The target is the Spo0A C-terminal domain-containing protein of Fournierella sp., annotated as a sporulation initiation factor. The site is a largely helical surface that mixes charged and nonpolar side chains, and a 92-residue minibinder meets it mainly with its first two helices. All structures and outcomes described here are computed predictions, unverified by experiment.

Target sequence: MNIEREIFEELNRLGVPANLRGRDYIETAIELLMNVPGMGQQITRKLYPSVAKQYDTTPNRAERAIRHAVEVSWERGDPDTLRAYFGHTVRPTIKPTNSEYLCMVARRLAMRIDEGEG

Starting binder: DRQDIIRYFYAFFFRFADDDEGSEFSRAIIRFFRNYMQFRRATFRLEDFMKQNRDNDDNREDLEELIEQLERRKRQLIEAIEELIEVLRRER

Modelled complex:
């Protein structure tokens, strides 16, 4: 099973519509987090600029589109899936920041793939 | 194998995204990878649609829209590949 299909399916379960403006951006952001060591410590400095460069937009616009996608996900996502990703955070009933959302999804998908390979 | 190729592309992309204001090669690689990923996502959307709407004629207009999207992504990917090849030839 490939990582891109896993990201696509989990974002569907998380309630990010496939036609939403930030959908491509959030998929790319998660892919970058999963494939580039250290990216999670450099969200503002590297992640948003990298997404923006890939889609020929600005870092601020990429951040805003991702923020909107996270808002939609928090409101529409499958409750069991959201609990699995965010139920163990410091404030599990409060919508996560972009960084918290992206990094948690990337980390959990990476763990799932490692377990599936082992 | 495919995961290794994708990891390689993302590692390469990250390296060039830091410094590539003027590099023709860096822009061509970024454009290629963007279009490759967008094409793959369009295939995921069509695959899911076909699984959910297999015998439903009421969704013909939605299917045609997804096919048009896939054709558009195909053309864009081919153009990105051609540009990448052209850039590589100029670099010698």
């Amino acid at each position: 099973m490939n990582i891109e299909r896993e990201i696509f399916e989990e974002l569907n379960r998380l309630g990010v519509p496939a036609n939403l403006r930030g959908r491509d951006y959030i998929e790319t952001a998660i892919e970058l987090l999963m494939n580039v060591p250290g990216m999670g410590q450099q969200i503002t400095r590297k992640l948003y600029p990298s997404v923006a460069k890939q889609y020929d937009t600005t870092p601020n616009r990429a951040e805003r589109a991702i923020r909107h996608a996270v808002e939609v996900s928090w409101e529409r996502g499958d409750p069991d899936t959201l609990r699995a990703y965010f139920g163990h955070t410091v404030r599990p009933t409060i919508k996560p920041t972009n960084s918290e959302y992206l990094c948690m999804v990337a980390r959990r998908l990476a763990m799932r793939i490692d377990e599936g390979e082992g | 194998d495919r995961q290794d190729i994708i990891r390689y592309f993302y590692a390469f992309f990250f390296r060039f995204a830091d410094d590539d204001e003027g590099s023709e090669f860096s822009r061509a690689i970024i454009r290629f990878f963007r279009n490759y990923m967008q094409f793959r996502r369009a295939t995921f959307r069509l695959e899911d649609f076909m699984k959910q709407n297999r015998d439903n004629d009421d969704n013909r207009e939605d299917l045609e829209e997804l096919i048009e999207q896939l054709e558009r992504r195909k053309r864009q990917l081919i153009e990105a590949i051609e540009e990448l090849i052209e850039v590589l030839r100029r670099e010698r």

Every substitution is in the binder. Each mutant is built on and compared with the baseline, the best design up to that point.

The Y10F and R45F mutant is thought to be less able to bind the target. In the baseline, Y10 hydrogen-bonds to target E31 and rests against target L32 and N35, while R45 lies along target F8 and A18. The mutant has no reliable placement. Losing the tyrosine hydroxyl could explain this, but the substitutions are not tested separately.

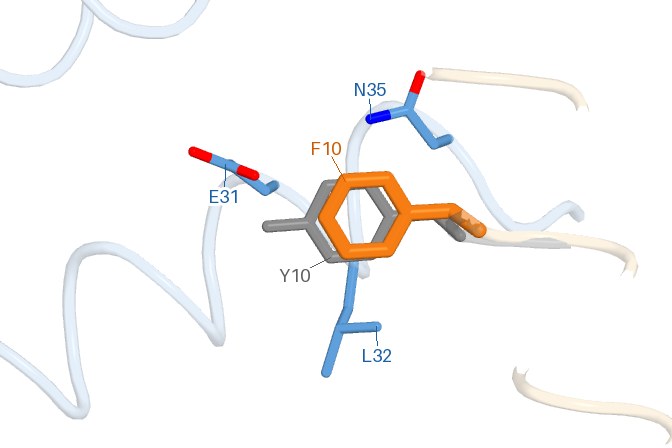
Y10F beside target E31, L32 and N35, with the old side chain gray, the new one orange and target residues blue. Throughout, dashed lines are the polar contacts of just the one model drawn; some don't hold up in repeat predictions, and the text doesn't count them.

When it comes to K74R, predicted binding stays about where it was. Neither side chain keeps in contact with the target from this third-helix position, and the charge is conserved. Binder F13 picks up a contact with target K53, but K74R is not kept.

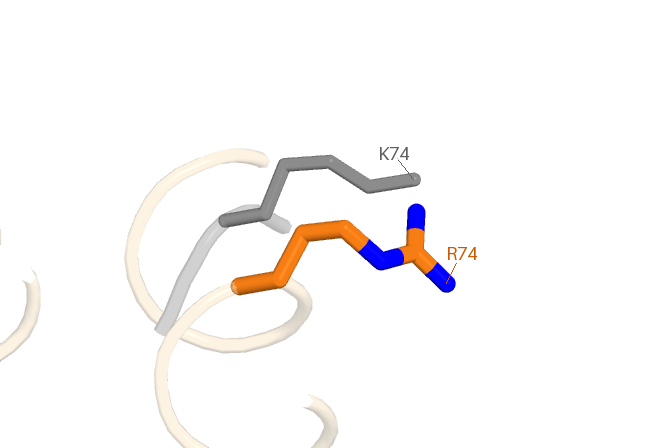
K74R, with no target residue near enough to draw.

K51E, in the second helix, is predicted to disfavor binding. K51 sits close to the like charge of target R5, so reversing it looks attractive, yet the mutant cannot be placed with confidence. The contacts do not explain the result.

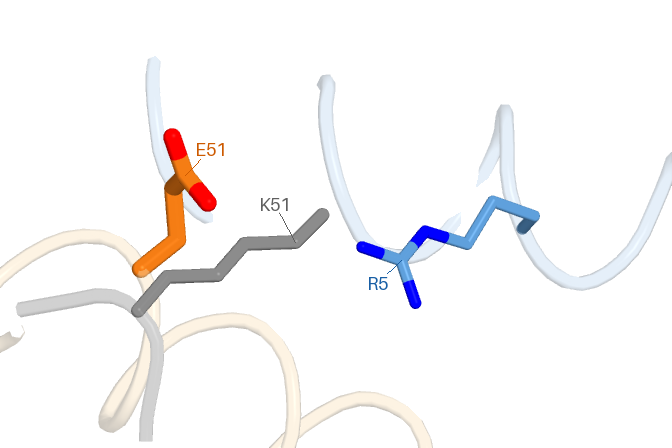
K51E beside target R5.

With F33M applied, binding is presumably reduced. F33 only grazes target Q54, and the methionine mutant has no dependable pose. The ring may matter more for supporting the binder's own helices than for touching the target.

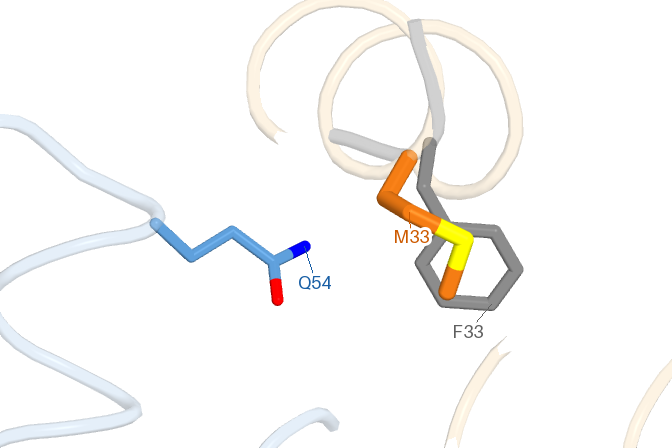
F33M beside target Q54.

Q38R is evaluated next, and the result is a looser predicted binder than the baseline. Q38 hydrogen-bonds to target D24. Arginine could in principle form a salt bridge there, but the mutant's position is uncertain. It may be too long, or may crowd binder R41, which already pairs with that aspartate.

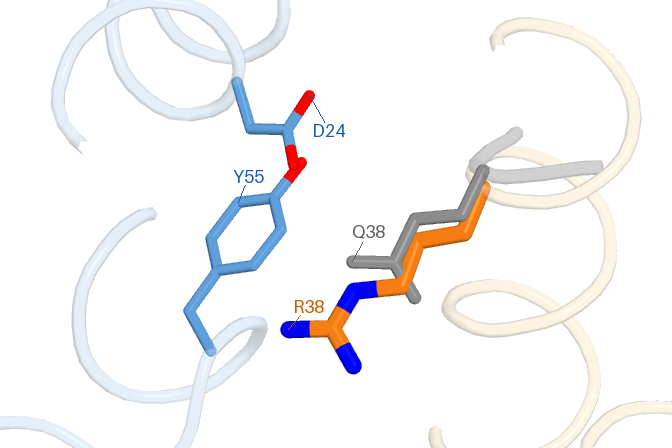
Q38R beside target D24 and Y55.

Flagging F14K with D18A: probably far looser than the baseline. F14 lies against target V36, M39 and K46, and D18 forms a salt bridge with that lysine. The pair removes an acid and adds a positive charge beside target K46, which plausibly explains why no convincing complex emerges. Neither substitution can be blamed alone.

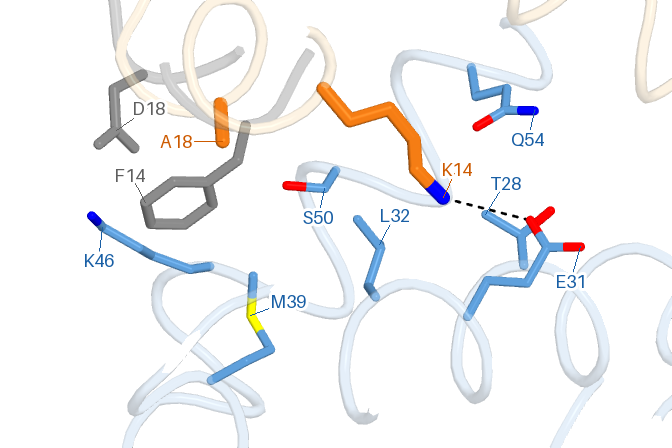
F14K and D18A, with target residues including L32, M39, K46 and S50.

The F14A and A17V mutant is thought to be better able to bind the target. A14 retains the contact with target V36 while giving up the ring's wider reach. In the loop, A17 only brushes target S50 and K53, whereas V17 settles against target P49 and S50. Binder Y10 loses touch with target N35. Shifting nonpolar bulk toward the loop may improve the fit, and the ring at 14 is evidently dispensable in this combination. Both substitutions enter the baseline, with the credit shared.

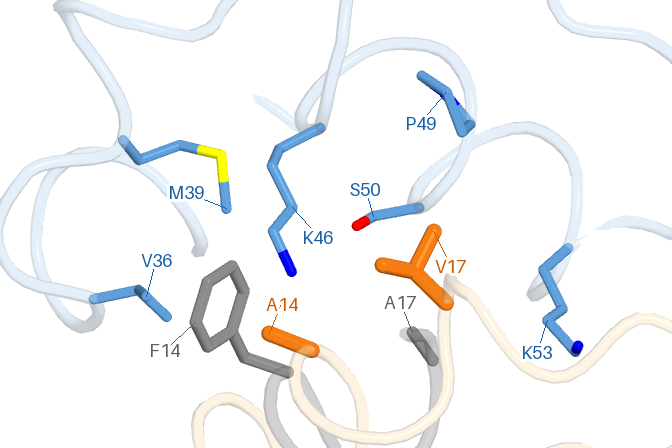
F14A and A17V among target V36, M39, K46, P49, S50 and K53.

As for D19E, modelled binding is essentially unchanged. D19 has no lasting target contact, while E19 hydrogen-bonds to target K53 through its backbone, which needs no particular side chain. A salt bridge also appears between binder R73 and target D24. These bring no clear gain, and D19 stays.

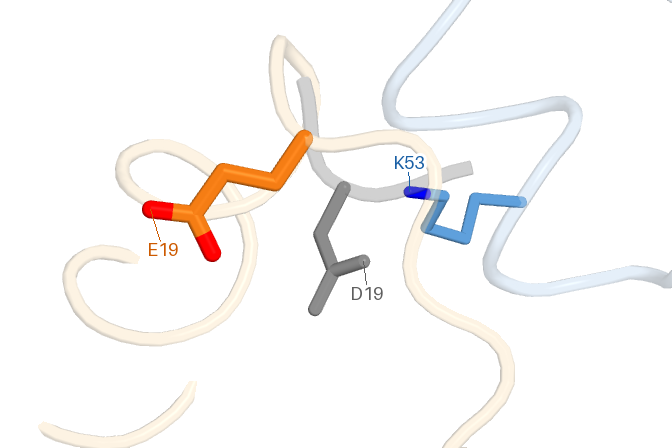
D19E beside target K53.

F44E, within the binding region, is predicted to strongly disfavor binding. F44 nestles against target E4, R5 and F8, with a backbone hydrogen bond to R5. The mutant loses any credible pose. Glutamate likely strips away nonpolar coverage and brings a like charge near target E4, outweighing any attraction to R5.

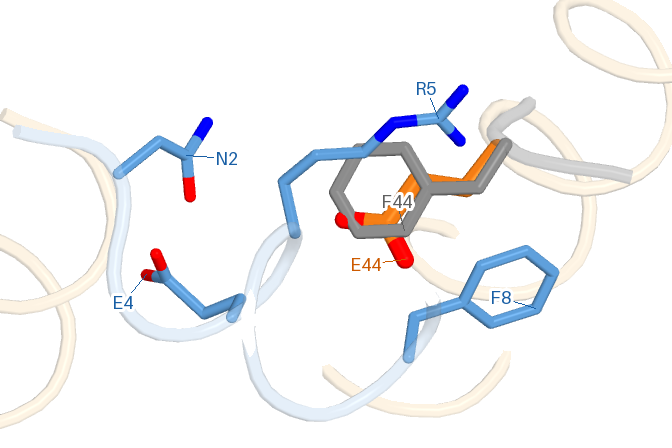
F44E overlaid on the baseline pose, beside target N2, E4, R5 and F8.

With I30H applied, binding is presumably much reduced. I30 leans on target Q54, and the histidine mutant finds no trustworthy arrangement. Although this target patch is polar, it may be offering the carbon portions of its side chains, which would suit isoleucine better than a polar ring.

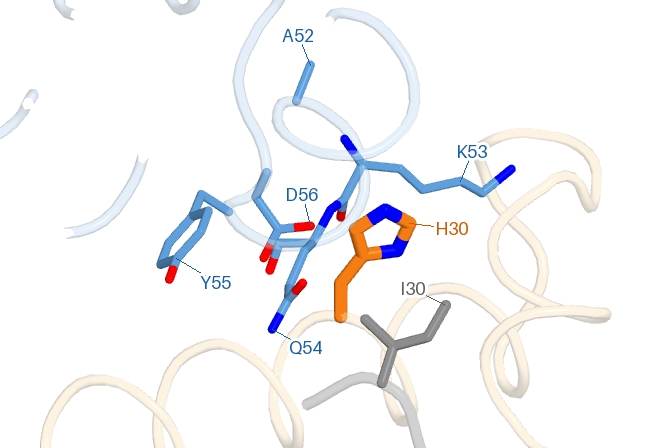
I30H overlaid on the baseline pose, near target K53, Q54 and Y55.

The next mutant combines F44N with R73Y, and it is a far looser predicted binder. R73 makes only glancing contact with target D24, while F44 covers target E4, R5 and F8. The resulting complex is poorly defined. R73Y may contribute, but the parallel with F44E suggests that position 44 needs nonpolar bulk, which neither an acid nor a neutral amide supplies.

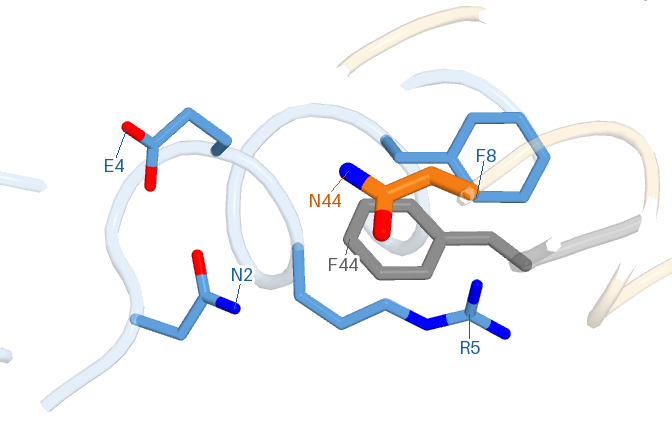
F44N beside target N2, E4, R5 and F8.

Flagging R7M with D48N: probably much looser than the baseline. R7 rests against target N35, and D48 forms a salt bridge with target R5. Both charges are removed, and the binder no longer docks convincingly. The lost salt bridge is a reasonable suspect, though it is not isolated.

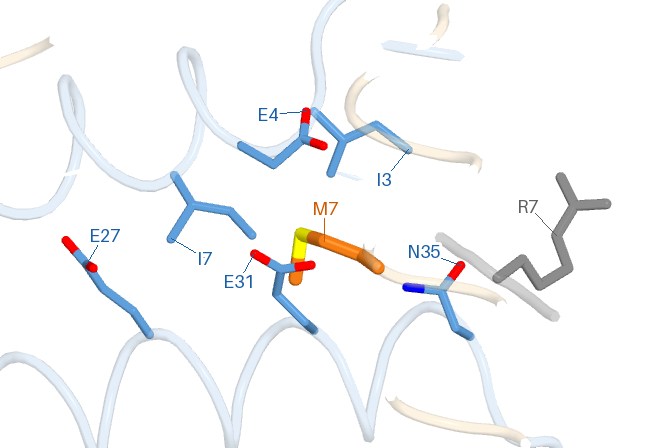
R7M overlaid on the baseline pose, near target E4, E31 and N35.

The R34I mutant is thought to be less able to bind the target. R34 lies along target Q54 and Y55 and hydrogen-bonds to the backbone of Q54. Isoleucine is shorter and cannot make that bond, which may be why the mutant's placement is unreliable.

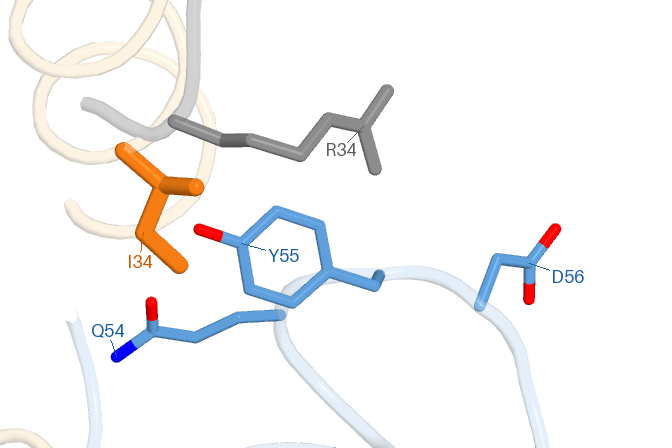
R34I beside target Q54, Y55 and D56.

When it comes to F13L, predicted binding gets much better. In the current baseline F13 contacts target Q54, whereas L13 fits against target S50, K53 and Q54. Elsewhere, binder R2 gains a salt bridge with target E4, binder F9 reaches target Q54, and binder Y10 regains target N35. The smaller side chain seems to let the whole first helix seat more closely. F13L joins the baseline.

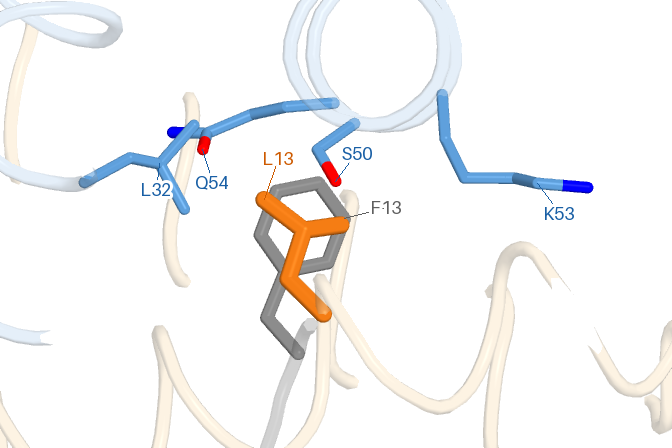
F13L among target L32, S50, K53 and Q54.

A11Q, in the first helix, is predicted to favor binding. A11 scarcely reaches target V36, while Q11 lies against it and hydrogen-bonds to the backbone of target N35. Glutamine apparently offers both the length and the polar tip this edge needs. Binder Y10 loses its hydrogen bond to target E31 and its contact with target N35, so that bond is not essential here. A11Q is carried forward.

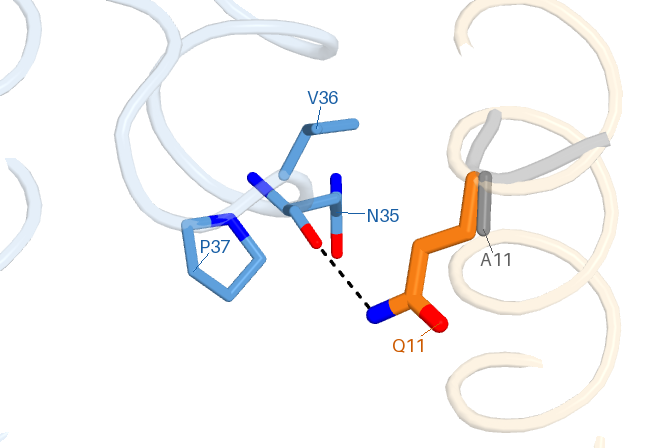
A11Q beside target N35, V36 and P37.

With R41D applied, binding is presumably greatly reduced. R41 lies against target D24 and E27, forms salt bridges with both, and hydrogen-bonds to target Y55. Aspartate puts a short, negative side chain opposite this acidic patch, and repulsion likely explains the absence of a well-defined complex.

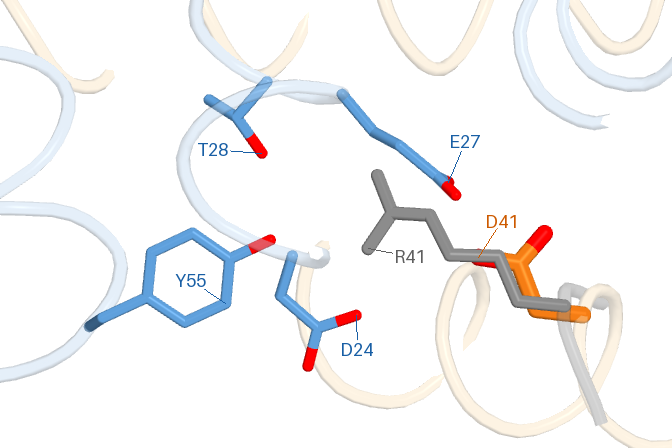
R41D overlaid on the baseline pose, beside target D24, E27, T28 and Y55.

E21I is evaluated together with G22D, and the mutant is predicted to bind about as tightly as the baseline. Neither loop position holds a target contact before or after. Nearby, binder V17 trades target K46 for S50, binder D18 touches target K46, and binder D19 loses the backbone hydrogen bond to target K53 that it has in this baseline. These shifts seem to cancel, and the pair is not kept.

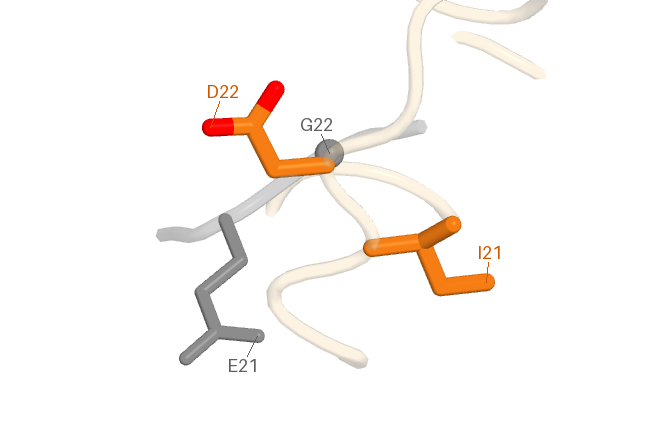
E21I and G22D, with the baseline laid onto the mutant's pose and no target residue near enough to draw.

The best design overall carries A11Q, F13L, A14 in place of phenylalanine, and V17 in place of alanine. It is predicted to bind far better than the starting binder, with a confidently modelled interface.

Final binder: DRQDIIRYFYQFLARFVDDDEGSEFSRAIIRFFRNYMQFRRATFRLEDFMKQNRDNDDNREDLEELIEQLERRKRQLIEAIEELIEVLRRER

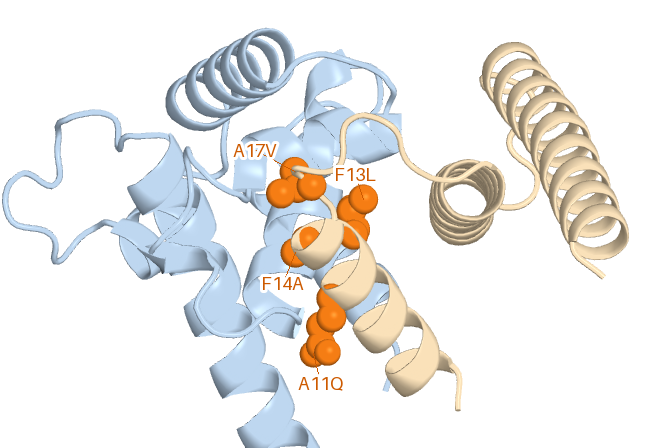
The final complex, with the target pale blue, the binder pale orange and side chains that differ from the start as orange spheres.

For this target, the predictions favor moderately sized side chains along the binder's first helix and the following loop. Leucine suits position 13, against target S50, K53 and Q54, and glutamine suits position 11, against target N35 and V36. Alanine at 14 works in combination with valine at 17, which sits by target K46 and P49. Y10 covers target E31 and L32.

On the second helix, the predictions favor keeping a large nonpolar residue at 44 against target E4, R5 and F8, and arginine at 41 facing target D24 and E27. They also support I30 and R34 by target Q54, Q38 by target D24 and, less directly, D48 by target R5.

They argue against polar replacements at 30 and 44, an acid at 41, and adding a lysine while removing an acid near target K46. F33 and K51 are best retained despite unimpressive contacts, since apparent charge complementarity alone, as in K51E and Q38R, does not improve predicted binding. The substitutions tried at 19, 21, 22 and 74 make little predicted difference.